Designing a minibinder for the pEK499-p136 HEPN domain-containing protein

The starting design was a 69-residue, three-helix minibinder set against the pEK499-p136 HEPN domain-containing protein from Anaerolineae. Every structure and every effect on binding described here came from computational prediction, and none was measured.

Target sequence: MSDYKLEDEFISRTEKNLRAIEKLSREGESVYEVTQLINSLLGLLVYPRENFFDEIPEITRETMIKQGWPLPDEEISQIQNLRDLVKNMRNAVAHINIEFSANKNEIEGIRFKNYDIHDEGRKKPLWIGVYKLEPLKKFVNMLLARISKNKPLR

Starting binder sequence: GRRERLVEIVRRLARRLAEQRRSSDDDDSEEARRARREIFEDALEELAPIVGEEVVEILRAFAVILGWL

Backbone model:
């Protein structure tokens, strides 16, 4: 099967998902629509770098606090270093185990949930972390600066 | 309308990413990462007036967390 057929398949699935989301949307549920749009777009980001985690230092939680890294507002199974935090967040995002909180149709925060791949019932999370948007933005900017020297995202 | 523009942006993003992957010998090279970043940022720039800056910032954050950027 050619790469062009695979490309068309990704596009077709994305269009179908977007149409289904819009059909289910209601005026008072714009956060739900945005959430589903984000989840659909994440499917396009399925191929992370092989060396990504090797570039993330194992800065201890104590050092993270000293250096000003934002930590989750709420956390279950508290992480102990930067690399583990990013691994848990990445697993949550990659498996679309994320929840948005909102007020008056503005997203206020994101709950990341990481489960064991063998826990099909989602009964016991390995980790849960909650970030408000401003701390999350700061965290991501610091992370990007640590990994890349060329262009930190704003 | 609005939905049609979203579909077009997403379609172009998917197409450009697929083309970049086919042309790359090493997806982890600096050149490949820079090419993907440019493609992604172009799409975000087109999305911002439609979905708002907050959604764009969330998408950017997720791309960094996933190791894309």
């Amino acid at each position: 099967m050619s790469d062009y057929k695979l490309e068309d398949e990704f596009i077709s699935r994305t269009e179908k998902n977007l149409r289904a989301i819009e059909k289910l949307s209601r005026e008072g549920e714009s956060v739900y629509e945005v959430t589903q749009l984000i989840n659909s777009l994440l499917g396009l980001l399925v191929y992370p770098r092989e060396n990504f985690f090797d570039e993330i230092p194992e800065i201890t939680r104590e050092t993270m606090i000293k250096q000003g890294w934002p930590l989750p507002d709420e956390e279950i199974s508290q992480i102990q270093n930067l690399r583990d935090l990013v691994k848990n967040m990445r697993n949550a995002v990659a498996h679309i185990n994320i929840e948005f909180s909102a007020n008056k149709n503005e997203i206020e925060g994101i709950r990341f949930k990481n489960y064991d791949i063998h826990d099909e019932g989602r009964k016991k999370p390995l980790w849960i972390g909650v970030y408000k948007l401003e701390p999350l933005k700061k965290f991501v900017n610091m992370l990007l600066a640590r990994i890349s020297k060329n262009k930190p995202l704003r | 309308g609005r939905r049609e523009r979203l579909v077009e942006i997403v379609r172009r993003l998917a197409r450009r990413l697929a083309e970049q992957r086919r042309s790359s010998d090493d997806d982890d090279s600096e050149e490949a990462r820079r090419a993907r970043r440019e493609i992604f940022e172009d799409a975000l720039e087109e999305l911002a007036p439609i979905v708002g800056e907050e959604v764009v910032e969330i998408l950017r954050a997720f791309a960094v967390i996933l190791g894309w950027l």

The binder's third helix lay along a hydrophobic stretch of the target that included I38, L42, V93, F112 and V140. Its first helix crossed the target's T14, L18 and L44 and formed salt bridges with the target's E7, E15, E22 and E33. The second helix and the loops met the target around L45, Y47 and R49. Each variant was made from the best design so far, called the incumbent, and compared with it.

The first variant combined D28T, R36I and L47Y and was predicted to destabilize the complex. The binder's loop residue D28 had rested against the target's R49, which R36 in the second helix also grazed, and neither replacement kept a steady contact. Y47 packed more fully against the target's L41 than leucine had, but the binder's R2 lost its salt bridge to the target's E33. The three effects could not be separated, and the starting design remained the incumbent.

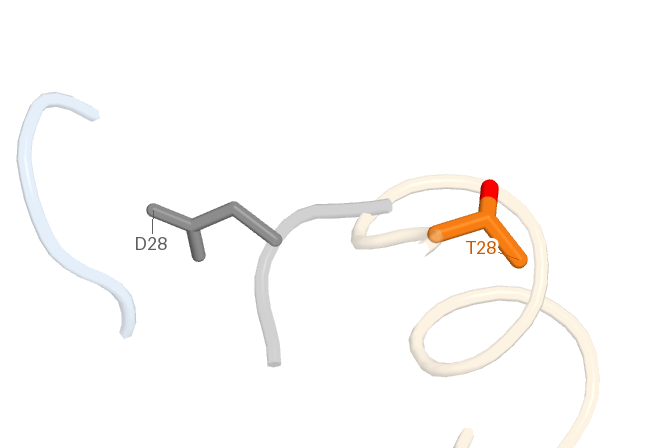
D28T, with the old binder laid onto the new pose and no target residue near enough to draw; in the close-ups, old side chains are gray, new ones orange and target residues blue. Throughout, dashed lines are the polar contacts of just the one model drawn; the discussion ignores those that don't recur across predictions.

E53K, in the third helix, left the predicted stability about unchanged. Neither glutamate nor lysine made steady contact with the target, which probably explains why a charge reversal mattered so little. It was not kept.

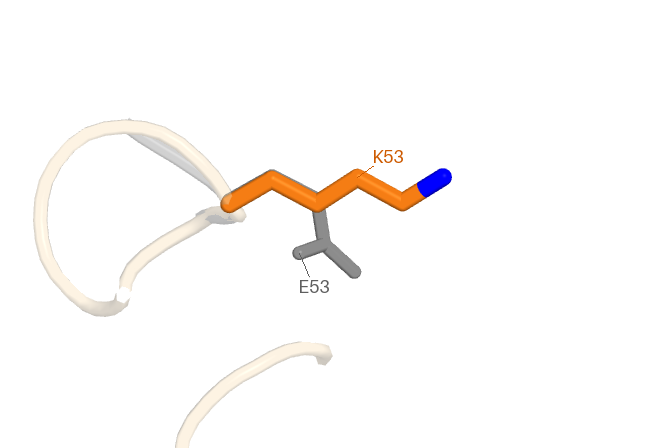
E53K, with no target residue close enough to be drawn.

V64N was predicted to destabilize the complex severely. The binder's V64, in the third helix, had nestled among the target's V140, L143, L144 and L153, while the variant could not be placed with confidence. Asparagine is similar in size, but its amide needs hydrogen-bond partners that such aliphatic neighbors are unlikely to supply. Valine stayed.

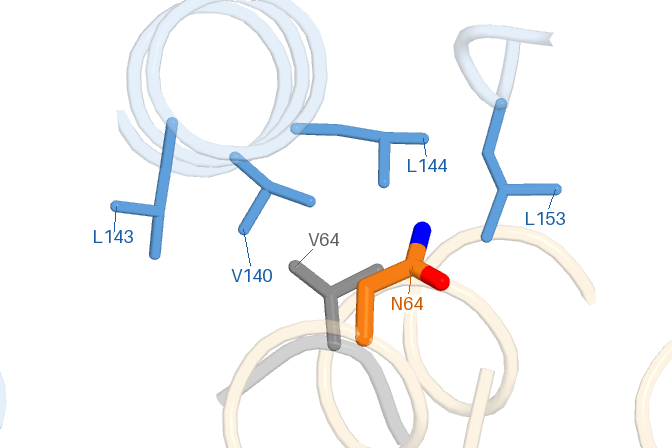
V64N, laid onto the earlier design's pose, beside the target's V140, L143, L144 and L153.

R22E, A61V and F62P together brought a large predicted destabilization. The binder's R22 had paired with the target's E7, A61 had touched the target's V140, and F62 had filled a pocket lined by the target's L42, V93, F112 and their neighbors. No reliable pose emerged. Proline inside a helix removes a backbone hydrogen bond, and glutamate might repel the target's E7, but no single cause was isolated. All three were dropped.

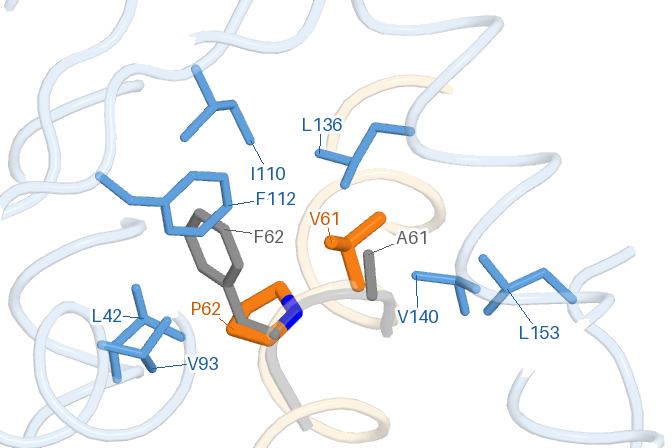
F62P and A61V near the target's L42, V93, F112 and V140.

A variant carrying R3Y, A14L and R37Q was predicted to destabilize the complex. In the first helix, Y3 still lay against the target's E22 but could not form arginine's salt bridge. L14 packed on the target's T14, whereas alanine had only brushed the target's L44. Position 37 had no steady contact in either form. The lost ion pair may have contributed, and the incumbent stood.

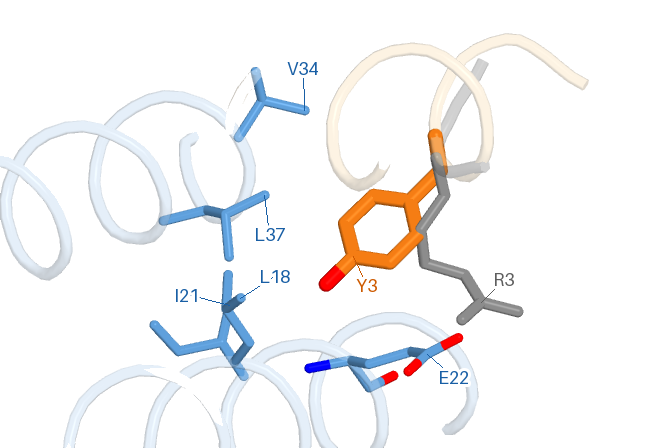
R3Y, with the old binder laid onto the new pose, near the target's L18, I21 and E22.

E41I made little difference to the predicted stability. This second-helix position held no steady contact with the target before or after, so the added hydrophobic surface apparently found nothing to cover. The mutation was set aside.

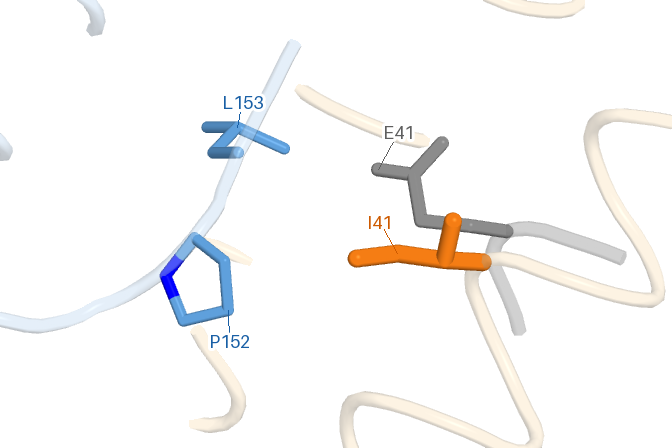
E41I with the target's P152 and L153.

L47K was predicted to destabilize the complex greatly. The binder's L47 had only grazed the target's L41, yet with lysine there the pose became uncertain. So light a contact hardly explained the loss. The leucine may have supported the binder's own core, or the charge may have been unwelcome beside a nonpolar surface. Leucine was retained.

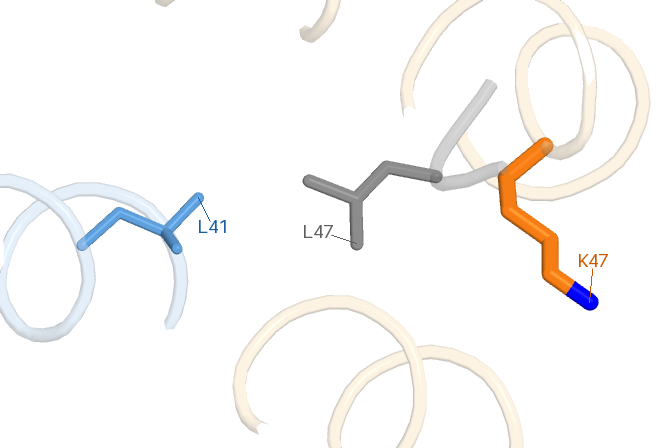
L47K beside the target's L41.

Shortening a third-helix side chain with I65V was predicted to destabilize the complex. Isoleucine had reached the target's M89, R90, F112 and V140, and valine kept only M89 and R90. One methylene group evidently helped span this pocket, so the binder kept I65.

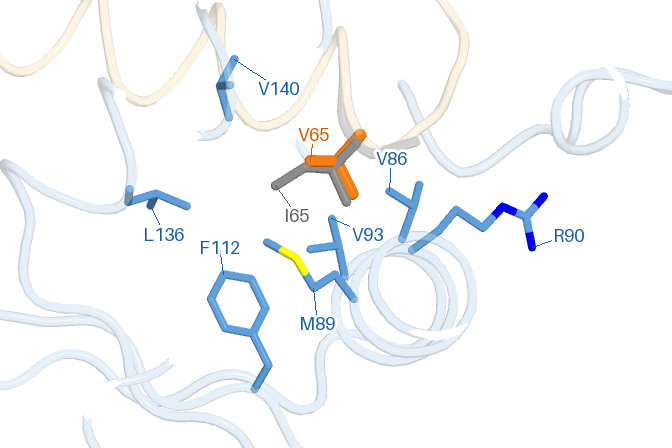
I65V among the target's M89, R90, V93, F112 and V140.

F62L was predicted to stabilize the complex. Phenylalanine had contacted the target's I38, L42, V93, I98, F100, I110 and F112, of which leucine retained L42, V93 and F112. Elsewhere the binder's E54 gained a salt bridge to the target's K137, and the binder's G67 now bonded to the target's R49 backbone to backbone. A smaller hydrophobic side chain may have let the helix settle more comfortably, a reminder that touching more residues need not mean fitting better. This variant became the incumbent.

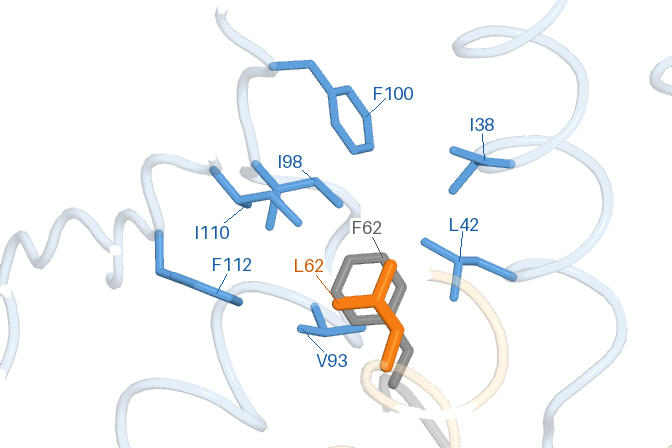
F62L amid the target's I38, L42, V93, I98, F100, I110 and F112.

With R21Y, in the first helix, the prediction was for a more stable complex. Arginine had simply leaned on the target's Y47. Tyrosine packed against the target's F10, V46 and Y47 and hydrogen-bonded to the backbone of the target's L44 and V46, while the binder's L17 gained contact with that same L44. A ring tipped with a hydroxyl seemed well suited to a site offering both nonpolar side chains and accessible backbone. The new incumbent carried F62L and R21Y.

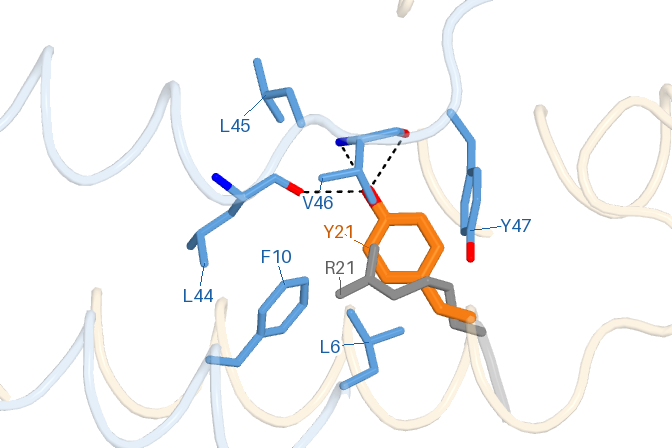
R21Y beside the target's F10, L44, V46 and Y47.

A14K was predicted to be roughly neutral. Lysine preserved alanine's contacts with the target's T14 and L44, reached the target's I11 and formed a salt bridge with the target's E15, while the binder's V7 lost touch with the target's L18. Exposed ion pairs often yield little once the cost of shedding water is paid, which may have applied here. It was not adopted.

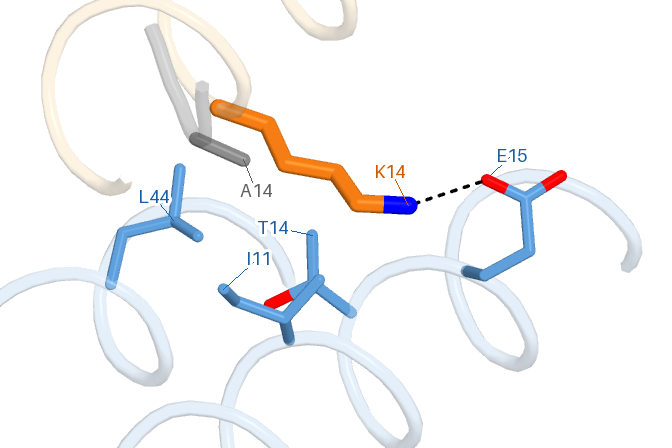
A14K with the target's I11, T14, E15 and L44.

The combination of D27L, F40L and A61M was predicted to destabilize the complex strongly. Methionine extended position 61 from the target's V140 to its L136 and K137. However, the binder's L27 lost the loop's contact with the target's Y47, and L40 scarcely reached the target's L45, where phenylalanine had packed. The binder's Y21 also lost its hydrogen bonds to the target's backbone. Losses around that target loop plausibly dominated, and the set was discarded.

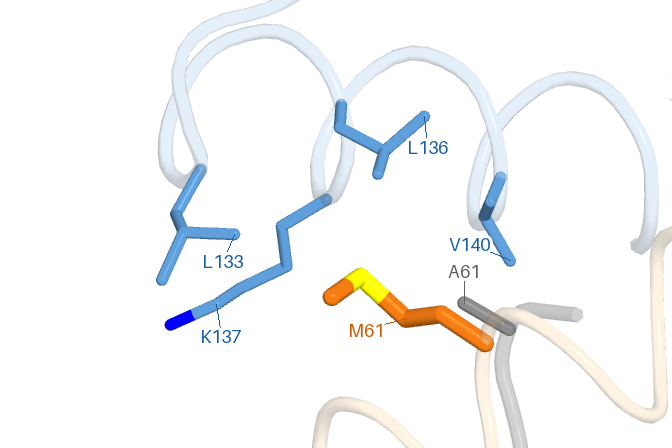
A61M near the target's L133, L136, K137 and V140.

V7L, L66Q and W68M, made together, led to a steep fall in predicted stability. The binder's position 7 still met the target's L18. Q66 stayed against the target's V93 and A94 but traded L45 for V46, bringing a polar group into nonpolar surroundings. The binder's W68 had covered the target's L45 and V46 and hydrogen-bonded to the V46 backbone, whereas methionine held no steady contact. Either of the latter two mutations could have been costly, and none of the three was kept.

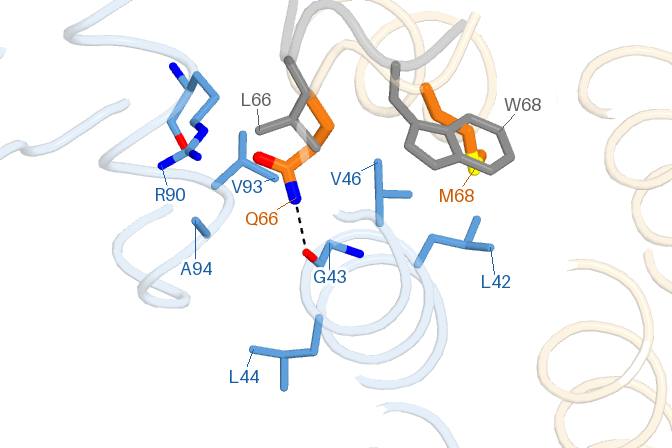
L66Q and W68M near the target's L44, V46, V93 and A94.

F40V, L66I and G67Q were jointly predicted to destabilize the complex by a wide margin. The binder's F40 and L66 had both packed on the target's L45, and G67 had made a backbone hydrogen bond with the target's R49. The variant had no dependable pose, so its contacts were unknown. Beta-branched residues suit helices less well, and glycine allows turns that other residues resist, but these remained only possible causes. The incumbent was unchanged.

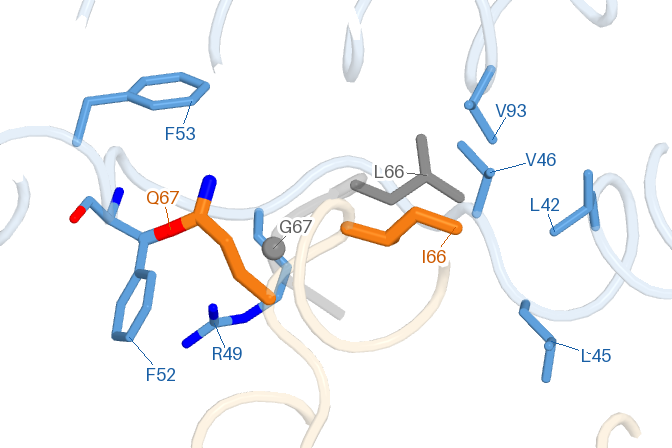
L66I and G67Q near the target's L45, V46, R49 and V93.

Three first-helix mutations, R3K, V7I and A14L, were predicted to destabilize the complex markedly. K3 only skimmed the target's E22 and S25, where arginine had packed, and I7 had a looser hold on the target's L18 than valine. L14 kept alanine's partners, but the binder's L13, L17 and Y21 all lost interactions with the target's L44. Despite conservative chemistry, the helix seemed to have shifted, and the variant was rejected.

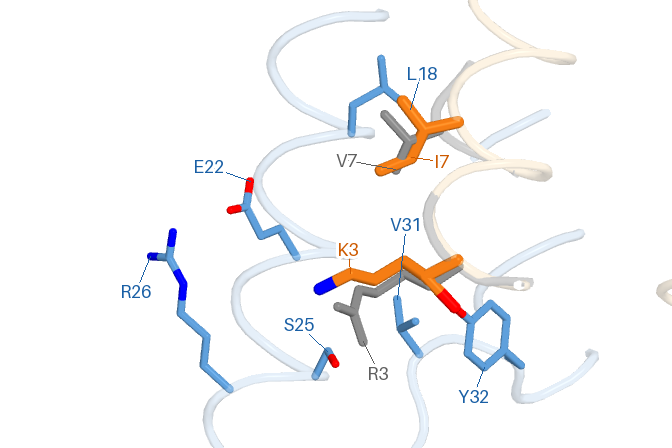
R3K and V7I near the target's L18, E22, S25 and V31.

For L62A, the predicted destabilization was large. Alanine kept the target's L42 but no longer reached its V93 or F112, and the binder's L13 and L17 came away from the target's L44. Taken with F62L, this suggested an optimum size: phenylalanine was somewhat too bulky, while alanine left the pocket underfilled. Leucine remained.

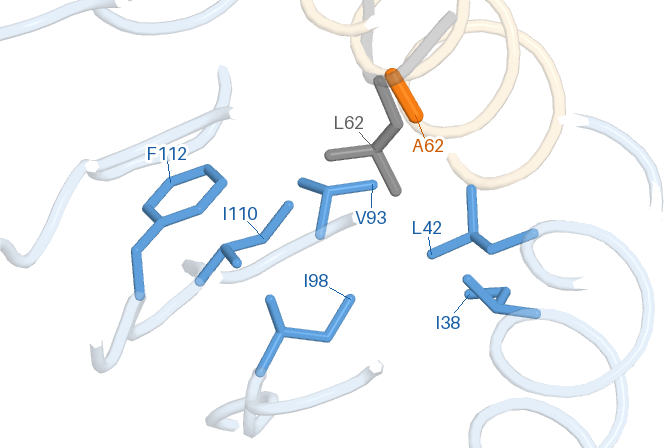
L62A amid the target's I38, L42, V93 and F112.

L69F, at the binder's C-terminus, was predicted to destabilize the complex sharply. Leucine had lightly touched the target's R49, and phenylalanine instead brushed the target's L144 and I147. Farther away, the binder's L17 and Y21 lost interactions with the target's L44. The faint local contacts did not account for so large an effect. The mutation was not carried forward.

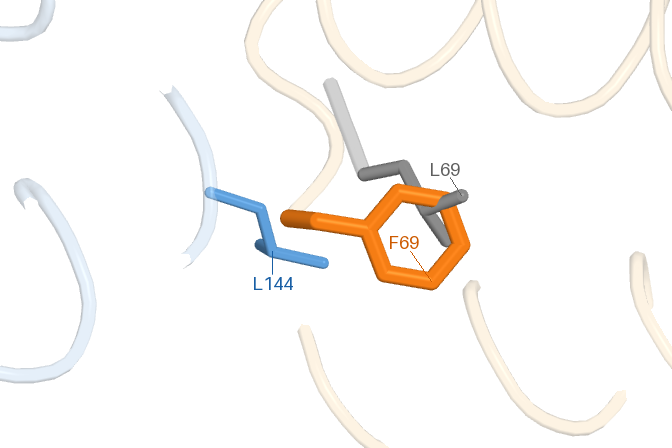
L69F beside the target's L144.

L6F, L62N and G67I together produced a heavy predicted loss of stability. The binder's L6 had sat loosely by the target's I21, E33 and L37, L62 had occupied the hydrophobic pocket, and G67 had bonded to the target's R49 backbone. The variant's placement was uncertain. Burying asparagine in that pocket was a likely liability, though the other mutations may have shared the blame. The incumbent held.

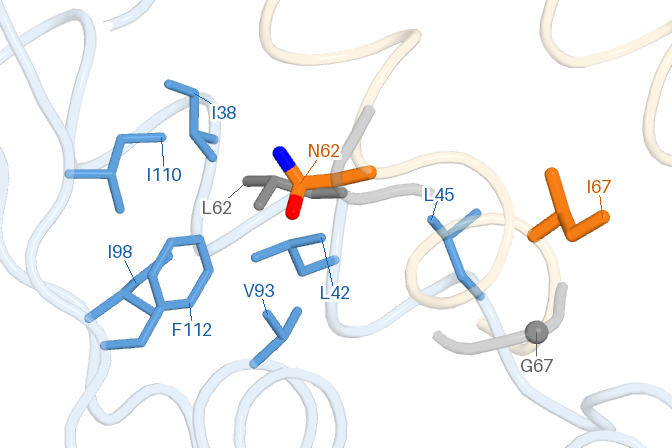
L62N and G67I, laid onto the earlier design's pose, near the target's L42, L45, V93 and F112.

E54K, V55N and A61M, all in the third helix, were predicted to stabilize the complex. The binder's E54 had by then only grazed the target's L133 and K137, whereas lysine formed a salt bridge with the target's E106 and a hydrogen bond to its I107 backbone. N55 kept the target's V34 but let go of its I38, which the binder's I58 picked up. M61 spread beyond the target's V140 to its L136, K137 and L153. Since A61M had also appeared in a much less favorable combination and was never tested alone, the credit belonged to the set. All three were kept.

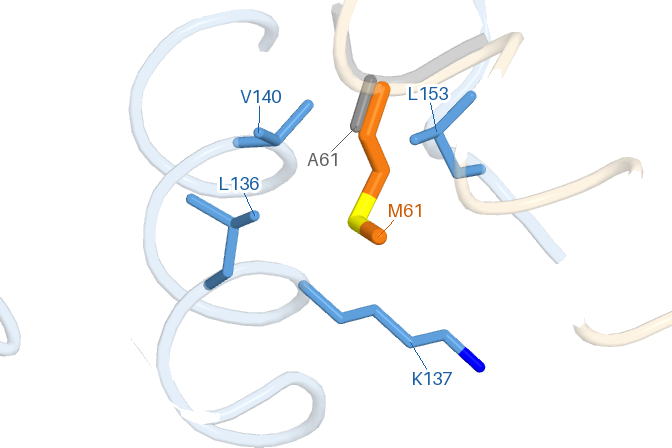
A61M against the target's L136, K137, V140 and L153.

That variant was the best design overall, carrying R21Y, E54K, V55N, A61M and F62L. It was predicted to form a far more stable complex than the starting design, and its interface was modelled with confidence.

Final binder sequence: GRRERLVEIVRRLARRLAEQYRSSDDDDSEEARRARREIFEDALEELAPIVGEKNVEILRMLAVILGWL

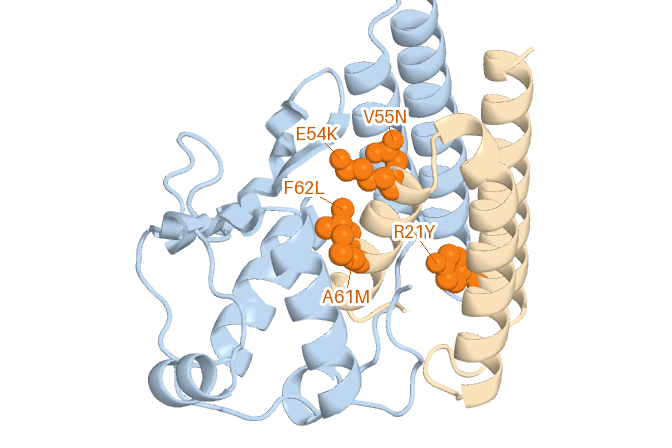
The whole final complex, with the target pale blue, the binder pale orange and side chains that differ from the start as orange spheres.

For this target, the predictions favored a third helix with closely fitted aliphatic side chains: leucine at binder position 62 against the target's L42, V93 and F112, valine at 64 against its V140 and L144, and isoleucine at 65 reaching from its M89 to its V140. They also favored tyrosine at binder position 21, combining ring packing with hydrogen bonds to the backbone of the target's L44 and V46. On the weaker evidence of combined mutations, they supported lysine at 54 facing the target's E106, asparagine at 55 and methionine at 61, along with keeping the binder's F40, L66, G67 and W68 around the target's L45 to R49.

The predictions argued against shrinking binder positions 62 and 65 below leucine and isoleucine, putting asparagine at 64 or lysine at 47, and replacing the terminal leucine with phenylalanine. Mutations at positions with no steady contact, such as 41 and 53, offered little. Several strongly disfavored variants also loosened the first helix from the target's L44, so the predictions favored local improvements that left this contact intact.